# Mutating an antibody Fv against PHIKZ252

Target sequence, PHIKZ252: MKYVFSLIITMVAMSVNAQPVTVSSCYVLHSLAKNMVQFYTNGGEPLEMYAILQDELSIAIDKNQSDKALAINIALDNVDVIYQNLTDPALKLLAKSEGSDLGEMLTEKLSNGCFNIVGEELYDN

Starting Fv: VH: QVQLQQSGPRLVRPSQTLSLTCAISGDSENIKTPYWSWIRQSPSRGLEWLGRTRPVYNGLNDYAVSVKSRITVNPDTSRNQFTLQLNSVTPEDTALYYCARSRRVTSPFDIWGQGTLVTVSS VL: QSALTQPASVSGSPGQSITISCTGTSSDIGFGNYVSWYQQHPDKAPKVLLYEVNKRPSGVSSRFSGSKSGNTASLTISGLQAEDQADYHCSSRAILESRVFGGGTKLTVL

Structure prediction before any mutation:
């Protein structure tokens, strides 16, 4: 089985101006985190997720959707850590032994963290 | 200004657990949102990122593949500190250990602790 | 060993310009513009010189500049001074490893 992927991500520096975290951003983030978990569960990989989210970020910026853009930036920051935790054999075994859904736990850790800092600036102090 | 002060033993025996503490001072109002990392330095491997925690996400941590099975990074926001535990050490874990801050997962490490030289030997 | 390859040493005379290269794979350095450079004097912690390829933190001299083409980033020090003698480390965000570093470059000012 051979896969030749030449994924050249030409980085367009996309900065979100400093803004406070809002409740709206955190609800969007919760949905993004659920989507990331589902994507990885179905065999998706971090490089593909980066490309998807960077496209979505461009659209949100073009449409002046600042709450959504902030949420996508938070999701981008967590692409690798969600993947690594979701695919960690030790964490999988722990969640199974506790009767917990690992994907749901990771989603809630990210979104609850977001809700706990509503009103604070997360980027560009 | 934020400052990082490290503490912990300088000598650890093989197969034991290396434990280090990084105390955060100066700007204590927002220790939950930065990323707090451990980085080590040795002549043979140079600088090596080991892992990080972002306290706001409580336990959603990220670790280097090379140490993932042996490492834990724990925040302790009530004491303005975070810790490193590295299990089952060998002489290959001998290094100068740093704690460091970054504001985003992609940001540079803009504040570093003073470093703790840890020797692993019998 | 190191995910990013740097020359082990470079040297220059005061007033000259020198360039330190940093090369890796697409997944280690070719992904985006997240290259940083650190200066480390003996017995000191590293200090940020550049981030996002070519941005300087407040207080860093304009003699330090950076660039990136494909999988190779470069640090250029112009107007070399004796106090520039130090170790220089490149770093990048990598897919799945969060951060990777180069092996470091020892700069000697003759």
């Amino acid at each position: 089985m051979k896969y030749v992927f030449s994924l050249i991500i030409t980085m367009v520096a996309m900065s979100v101006n400093a803004q406070p975290v809002t409740v709206s951003s955190c609800y969007v983030l919760h949905s993004l985190a659920k989507n990331m978990v589902q994507f990885y569960t179905n065999g998706g990989e971090p490089l593909e997720m980066y490309a998807i989210l960077q496209d979505e970020l461009s659209i949100a910026i073009d449409k002046n959707q600042s709450d959504k853009a902030l949420a996508i930036n938070i999701a981008l920051d967590n692409v690798d850590v969600i993947y690594q935790n979701l695919t960690d054999p030790a964490l999988k075994l722990l969640a199974k032994s506790e009767g917990s859904d690992l994907g749901e736990m990771l989603t809630e850790k990210l979104s609850n963290g977001c809700f706990n800092i509503v009103g604070e600036e997360l980027y560009d102090n | 200004q934020v400052q990082l002060q490290q503490s912990g033993p300088r000598l650890v025996r093989p197969s034991q657990t290396l434990s280090l503490t990084c105390a955060i001072s100066g700007d204590s109002e927002n220790i939950k949102t930065p990323y707090w990392s451990w980085i080590r330095q040795s002549p043979s491997r140079g600088l090596e990122w080991l892992g990080r925690t972002r306290p706001v996400y409580n336990g959603l941590n990220d670790y280097a593949v090379s140490v993932k099975s042996r490492i834990t990074v724990n925040p302790d926001t009530s004491r303005n500190q975070f810790t490193l535990q590295l299990n089952s050490v060998t002489p290959e874990d001998t290094a100068l250990y740093y704690c460091a801050r970054s504001r985003r997962v992609t940001s540079p490490f803009d504040i570093w602790g003073q470093g703790t030289l840890v020797t692993v030997s019998s | 060993q190191s995910a990013l390859t740097q020359p082990a040493s470079v040297s220059g005379s005061p007033g000259q310009s020198i360039t330190i290269s940093c090369t890796g794979t697409s997944s280690d350095i070719g992904f985006g513009n997240y290259v940083s450079w650190y200066q480390q004097h003996p017995d000191k912690a590293p200090k940020v010189l550049l981030y996002e390829v070519n941005k300087r933190p407040s207080g860093v001299s304009s003699r330090f500049s950076g660039s990136k083409s494909g999988n190779t980033a470069s640090l250029t020090i112009s107007g070399l001074q004796a106090e520039d003698q130090a170790d220089y480390h490149c770093s990048s965000r990598a897919i799945l490893e969060s951060r990777v570093f180069g092996g470091g470059t020892k700069l000697t000012v003759l």

The site was mostly helical. In the starting model, CDR-H1 and CDR-H2 covered a largely hydrophobic surface that included target Val81, Leu110, Gly113, Ile117 and Leu122. CDR-H3 reached target Asp77, while the VL loops lay against target Pro46, Leu47, Tyr50, Asp80, Tyr83 and Gln84.

Binder residues are labelled VH or VL and numbered sequentially along each chain. Every structure and every effect on binding described here was computed rather than measured. Each mutant was built on the incumbent, the best design so far, and was carried forward only where stated.

## 1. VH R104A

What VH R104A produced was weaker predicted binding. In CDR-H3, VH Arg104 had formed a salt bridge with target Asp77 and rested against target Tyr123. Alanine still touched the tyrosine but had no charge to offer the aspartate, so the missing salt bridge was the likely cost.

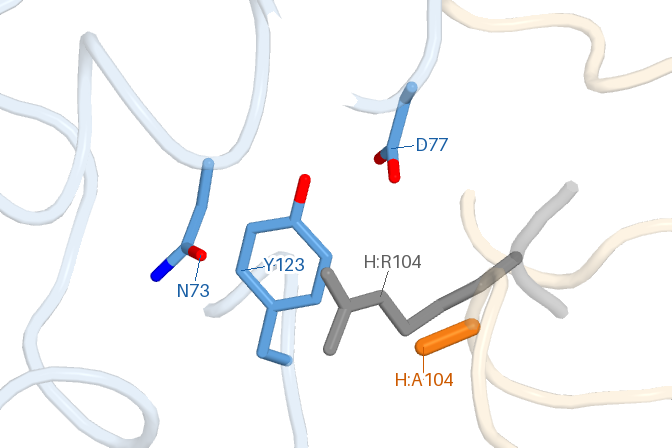
VH R104A, with the old side chain in gray, the new one in orange, and target Asn73, Asp77 and Tyr123 in blue. Here and below, any dashes link polar atoms that lie close in one sampled model; a bond that most other predictions lack is treated as absent in the text.

## 2. VL G32T and VL I95L

The binder with VL G32T and VL I95L was predicted to underperform the incumbent badly. VL Gly32 in CDR-L1 had made no lasting target contact, while VL Ile95 in CDR-L3 had leaned on target Leu47. The mutant could not be placed reliably on the target. Threonine may have restricted its loop, or leucine's different branching may have spoiled the fit, but neither was tested alone.

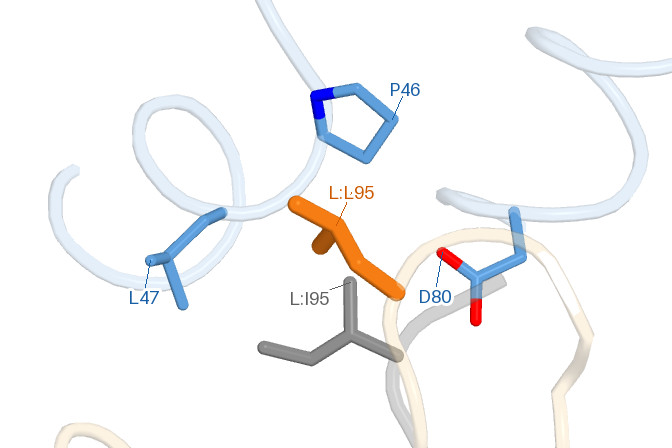
VL I95L beside target Pro46, Leu47 and Asp80.

## 3. VH P34F and VL R93Y

The computed affinity of the mutant with VH P34F and VL R93Y came out behind the incumbent's. VH position 34, in CDR-H1, had no consistent target contact with either residue. VL Arg93 in CDR-L3 had packed against target Tyr50 and hydrogen-bonded to it, whereas tyrosine only grazed target Tyr50, Leu76 and Asp80. That loss was a plausible cause, although removing the proline could also have altered CDR-H1.

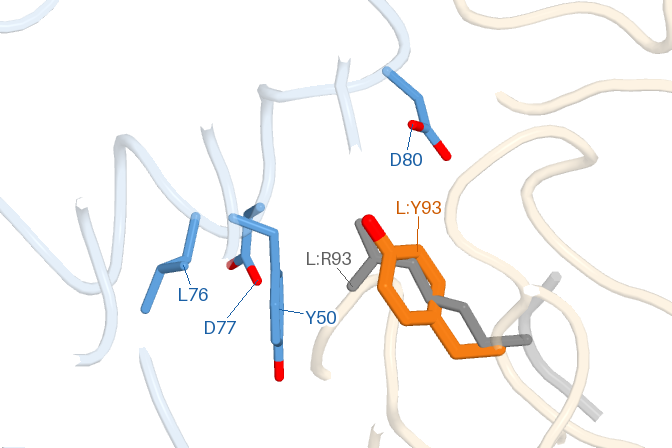
VL R93Y with target Tyr50, Leu76, Asp77 and Asp80.

## 4. VH T33I and VH N58E

Modelled here were VH T33I and VH N58E, and together they appeared to enhance binding. In CDR-H1, VH Ile33 kept threonine's contacts with target Ile117 and Leu122 and added target Glu120. In CDR-H2, VH Asn58 had made a backbone hydrogen bond to target Lys109, which glutamate merely brushed. The pose shifted, letting VH Tyr35 and VH Arg54 hydrogen-bond to target Asp77, the latter to its backbone.

Isoleucine plausibly suited its hydrophobic neighbours, and glutamate may have complemented the lysine's charge, but the credit could not be divided. Both mutations were carried forward.

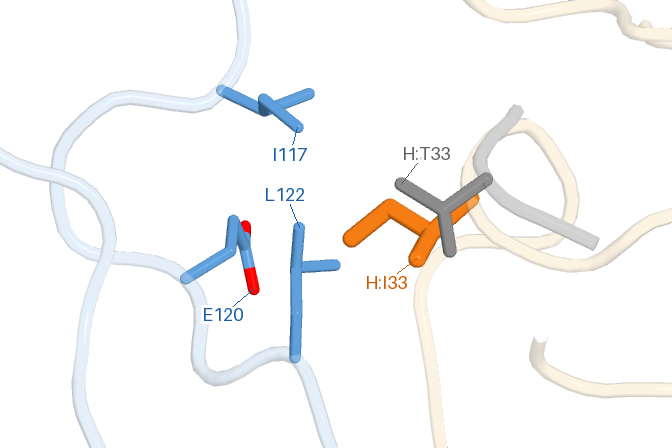
VH T33I beside target Ile117, Glu120 and Leu122.

## 5. VH L60Y

VH L60Y produced much weaker predicted binding. In CDR-H2, VH Leu60 had nestled against target Val81, Lys109 and Leu110. With tyrosine, no trustworthy binding mode emerged, perhaps because a long, rigid ring with a polar tip could not fit where leucine had.

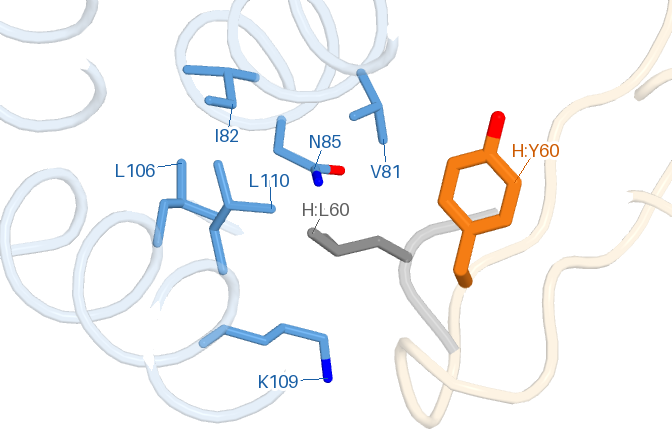
VH L60Y among target Val81, Ile82, Asn85, Leu106, Lys109 and Leu110.

## 6. VH V56I

The binder with VH V56I roughly matched the incumbent in the prediction. Both side chains at this CDR-H2 position lay against target Gly113 and Ile117. Elsewhere, VL Leu96 gained a backbone hydrogen bond to target Asp80, while VH Tyr35 and VH Leu60 lost some packing. The extra carbon seemed tolerated without finding a new partner, and valine stayed.

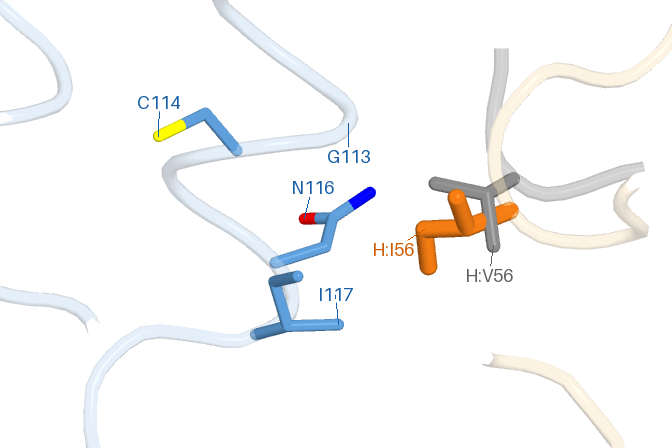
VH V56I with target Gly113, Cys114, Asn116 and Ile117.

## 7. VL Y51S

Set against the incumbent, the predicted affinity of the VL Y51S mutant came out about even. Neither residue at this framework position engaged the target consistently, which probably explained the tolerance. The pose did move, and VH Arg104 lost a hydrogen bond to the backbone of target Asn73. Tyrosine was retained.

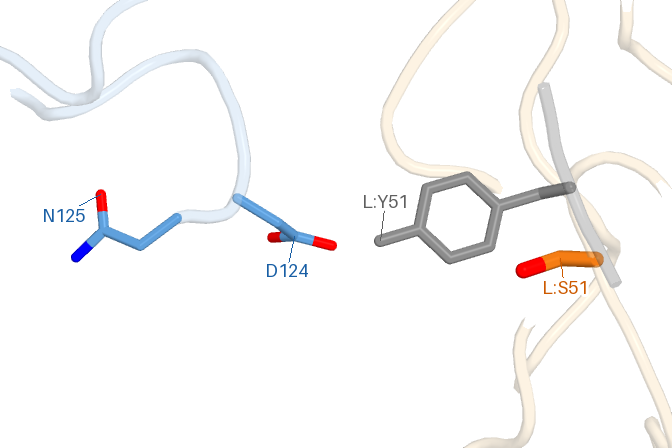
VL Y51S with target Asp124 and Asn125.

## 8. VH R54S and VL R93Y

This model combined VH R54S with VL R93Y, and the pair appeared to impair binding. VH Arg54 in CDR-H2 had hydrogen-bonded to target Asn78 and the Asp77 backbone and touched target Val81; serine kept none of this. VL Tyr93 exchanged arginine's hold on target Tyr50 for a hydrogen bond to target Asp80.

As the pose shifted, VH Tyr35 lost its hydrogen bond to target Asp77, and the VL Leu96 backbone gained one to target Asp80. Removing two arginines near an acidic patch probably hurt, though their separate shares were unknown.

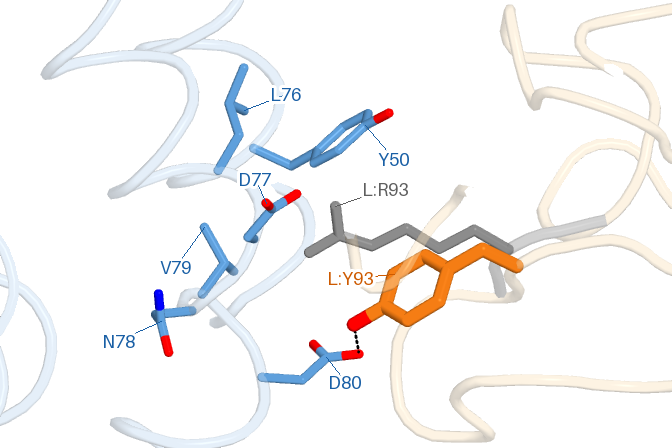
VL R93Y beside target Tyr50 and the stretch from Leu76 to Asp80.

## 9. VH Y57H

What VH Y57H produced was far weaker computed binding. VH Tyr57 in CDR-H2 had covered target Leu110 and Gly113, but histidine reached only the leucine. The pose shifted, separating VH Ile33 from target Ile117 and VH Tyr35 from target Asp77. A glycine leaves a shallow hollow on a helix, and the smaller, more polar ring probably covered it poorly.

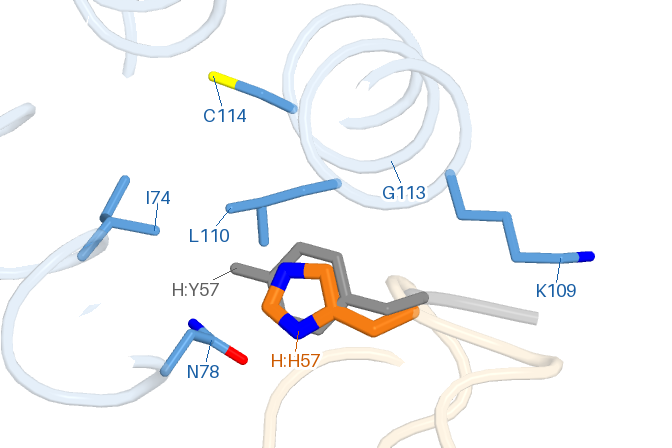
VH Y57H with target Ile74, Asn78, Lys109, Leu110, Gly113 and Cys114.

## 10. VH I33Y

The binder with VH I33Y was predicted to fall far short of the incumbent. VH Ile33 had sat against target Ile117, Glu120 and Leu122, whereas the tyrosine mutant had no dependable placement. Since threonine and isoleucine had both fitted, this spot seemed to suit a compact, beta-branched side chain better than a large ring.

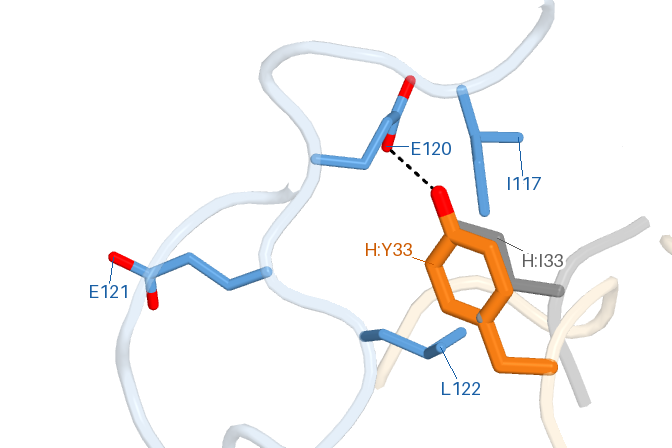
VH I33Y beside target Ile117, Glu120, Glu121 and Leu122.

## 11. VL E97F

The modelled affinity of the VL E97F mutant came out far behind the incumbent's. VL Glu97 in CDR-L3 had only skimmed target Asp80, yet phenylalanine left the docking uncertain. The contacts did not explain so large a loss, though an effect on loop shape was possible.

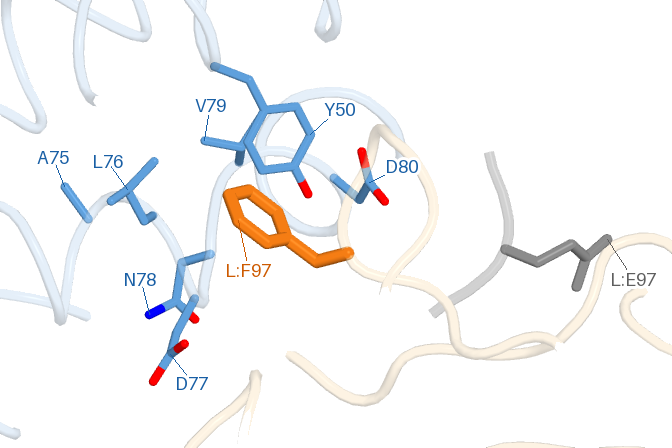
The VL E97F mutant laid onto the earlier design's pose, with target Tyr50 and Ala75 through Asp80.

## 12. VH V56Q

Modelled in this case was VH V56Q, and it appeared to impair binding severely. Valine had rested on target Gly113 and Ile117, and glutamine gave no convincing complex. Given that isoleucine had been tolerated, the likely problem was putting a longer, polar side chain against a nonpolar patch.

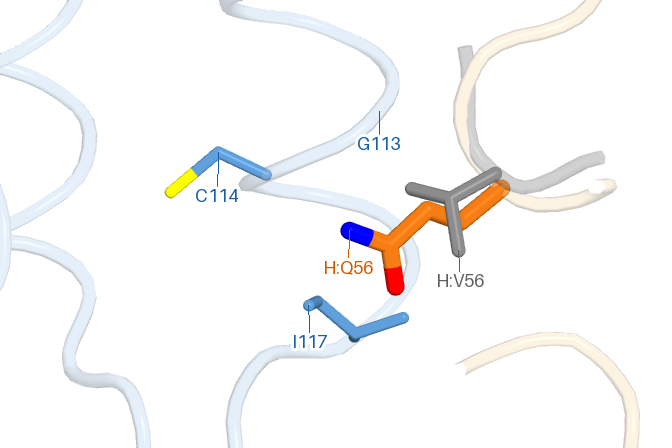
VH V56Q with target Gly113, Cys114 and Ile117.

## 13. VL S98G

VL S98G produced tighter predicted binding. Neither serine nor glycine at this CDR-L3 position held on to the target. Nearby VL Leu96, however, gained packing against target Asp80 and Gln84, plus a backbone hydrogen bond to that aspartate. Meanwhile VH Tyr35 and VH Arg54 lost their hydrogen bonds to target Asp77. Glycine's backbone freedom may have let CDR-L3 settle more closely, and this mutant became the incumbent.

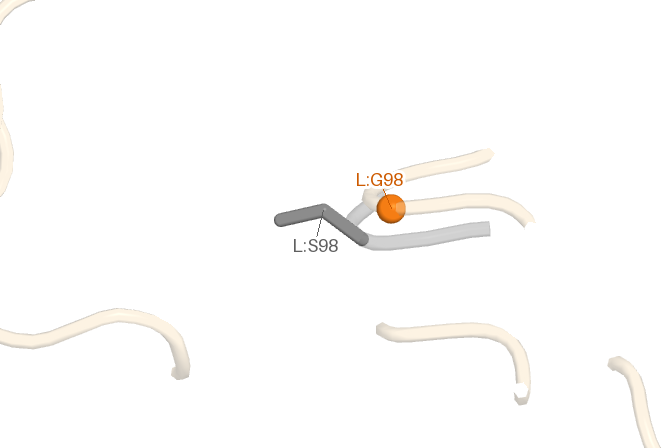
VL S98G, with no target residue near enough to be drawn.

## 14. VH R104G and VL Y34N

The binder with VH R104G and VL Y34N underperformed the incumbent in the prediction. VH Arg104 had made a salt bridge with target Asp77 and a hydrogen bond to the target Asn73 backbone; glycine scarcely reached target Asp77 and Tyr123. In CDR-L1, where VL Tyr34 had lacked a steady contact, asparagine hydrogen-bonded to target Tyr50, while VL Arg93 lost its own bond to that residue.

New contacts, including a salt bridge from VH Arg54 to target Asp77, apparently did not compensate. The earlier VH R104A result pointed to the missing arginine, without ruling out a cost from VL Y34N.

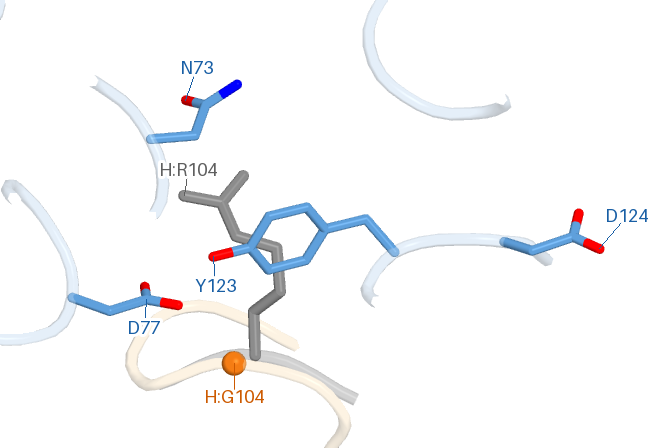
VH R104G beside target Asn73, Asp77, Tyr123 and Asp124.

## 15. VL L96P

The predicted affinity of the VL L96P mutant came out ahead of the incumbent's. In CDR-L3, proline kept leucine's packing against target Pro46 and Tyr83 and its backbone hydrogen bond to target Gln84. It gave up the packing against Gln84 and the contacts with target Asp80.

That aspartate gained a salt bridge with VH Arg52, although the similarly charged VH Asp62 also came close. VL Tyr34 replaced VL Arg93 as the hydrogen-bond partner of target Tyr50. Proline may have stiffened the loop in a useful shape, and it was kept.

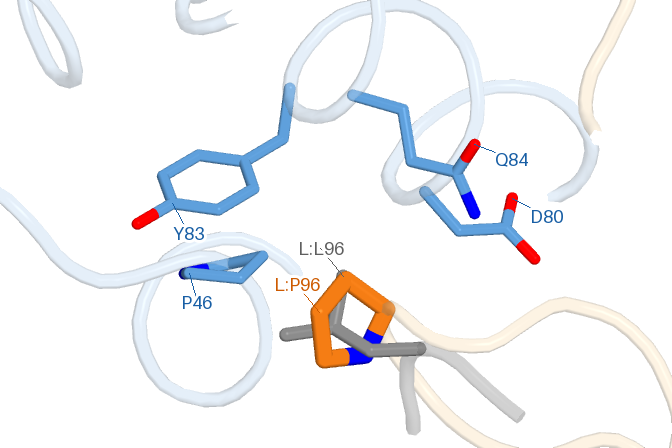
VL L96P with target Pro46, Asp80, Tyr83 and Gln84.

## The resulting design

The best design carried VH T33I, VH N58E, VL L96P and VL S98G. It was predicted to bind far better than the starting Fv, with a confidently modelled interface.

Final Fv: VH: QVQLQQSGPRLVRPSQTLSLTCAISGDSENIKIPYWSWIRQSPSRGLEWLGRTRPVYEGLNDYAVSVKSRITVNPDTSRNQFTLQLNSVTPEDTALYYCARSRRVTSPFDIWGQGTLVTVSS VL: QSALTQPASVSGSPGQSITISCTGTSSDIGFGNYVSWYQQHPDKAPKVLLYEVNKRPSGVSSRFSGSKSGNTASLTISGLQAEDQADYHCSSRAIPEGRVFGGGTKLTVL

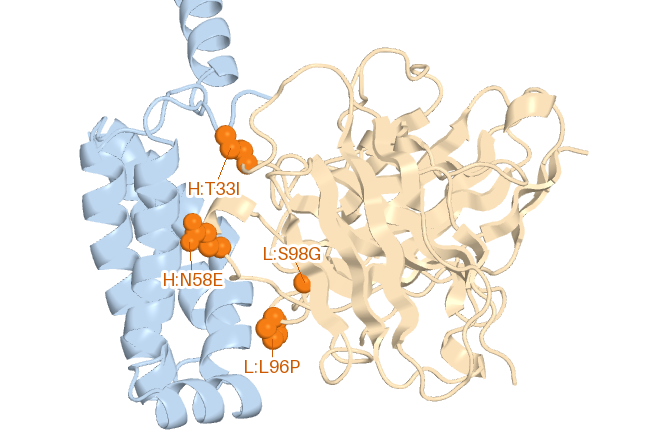
The whole final complex, with the target in pale blue, the binder in pale orange, and side chains that differ from the start as orange spheres.

## What this target wanted

Along target Val81, Leu110, Gly113 and Ile117, the predictions favored closely sized hydrophobic side chains: isoleucine at VH 33, valine or isoleucine at VH 56, tyrosine at VH 57 and leucine at VH 60.

Near target Asp77 and Asp80, they favored positive charge. VH Arg52 and VL Arg93 both ended up paired with Asp80. Arginine was also preferred at VH 104, although in the final model it only lay against target Tyr123.

Around target Pro46, Leu47, Tyr50 and Tyr83, the favored arrangement used nonpolar packing from VL Phe31, Ile95 and Pro96, with a hydrogen bond from VL Tyr34. VL Gly98 seemed to help indirectly, through loop shape.

The predictions argued against tyrosine at VH 33 or 60, glutamine at VH 56, histidine at VH 57, phenylalanine at VL 97, and stripping arginines from around the acidic patch. VL G32T with VL I95L was also a pair to avoid.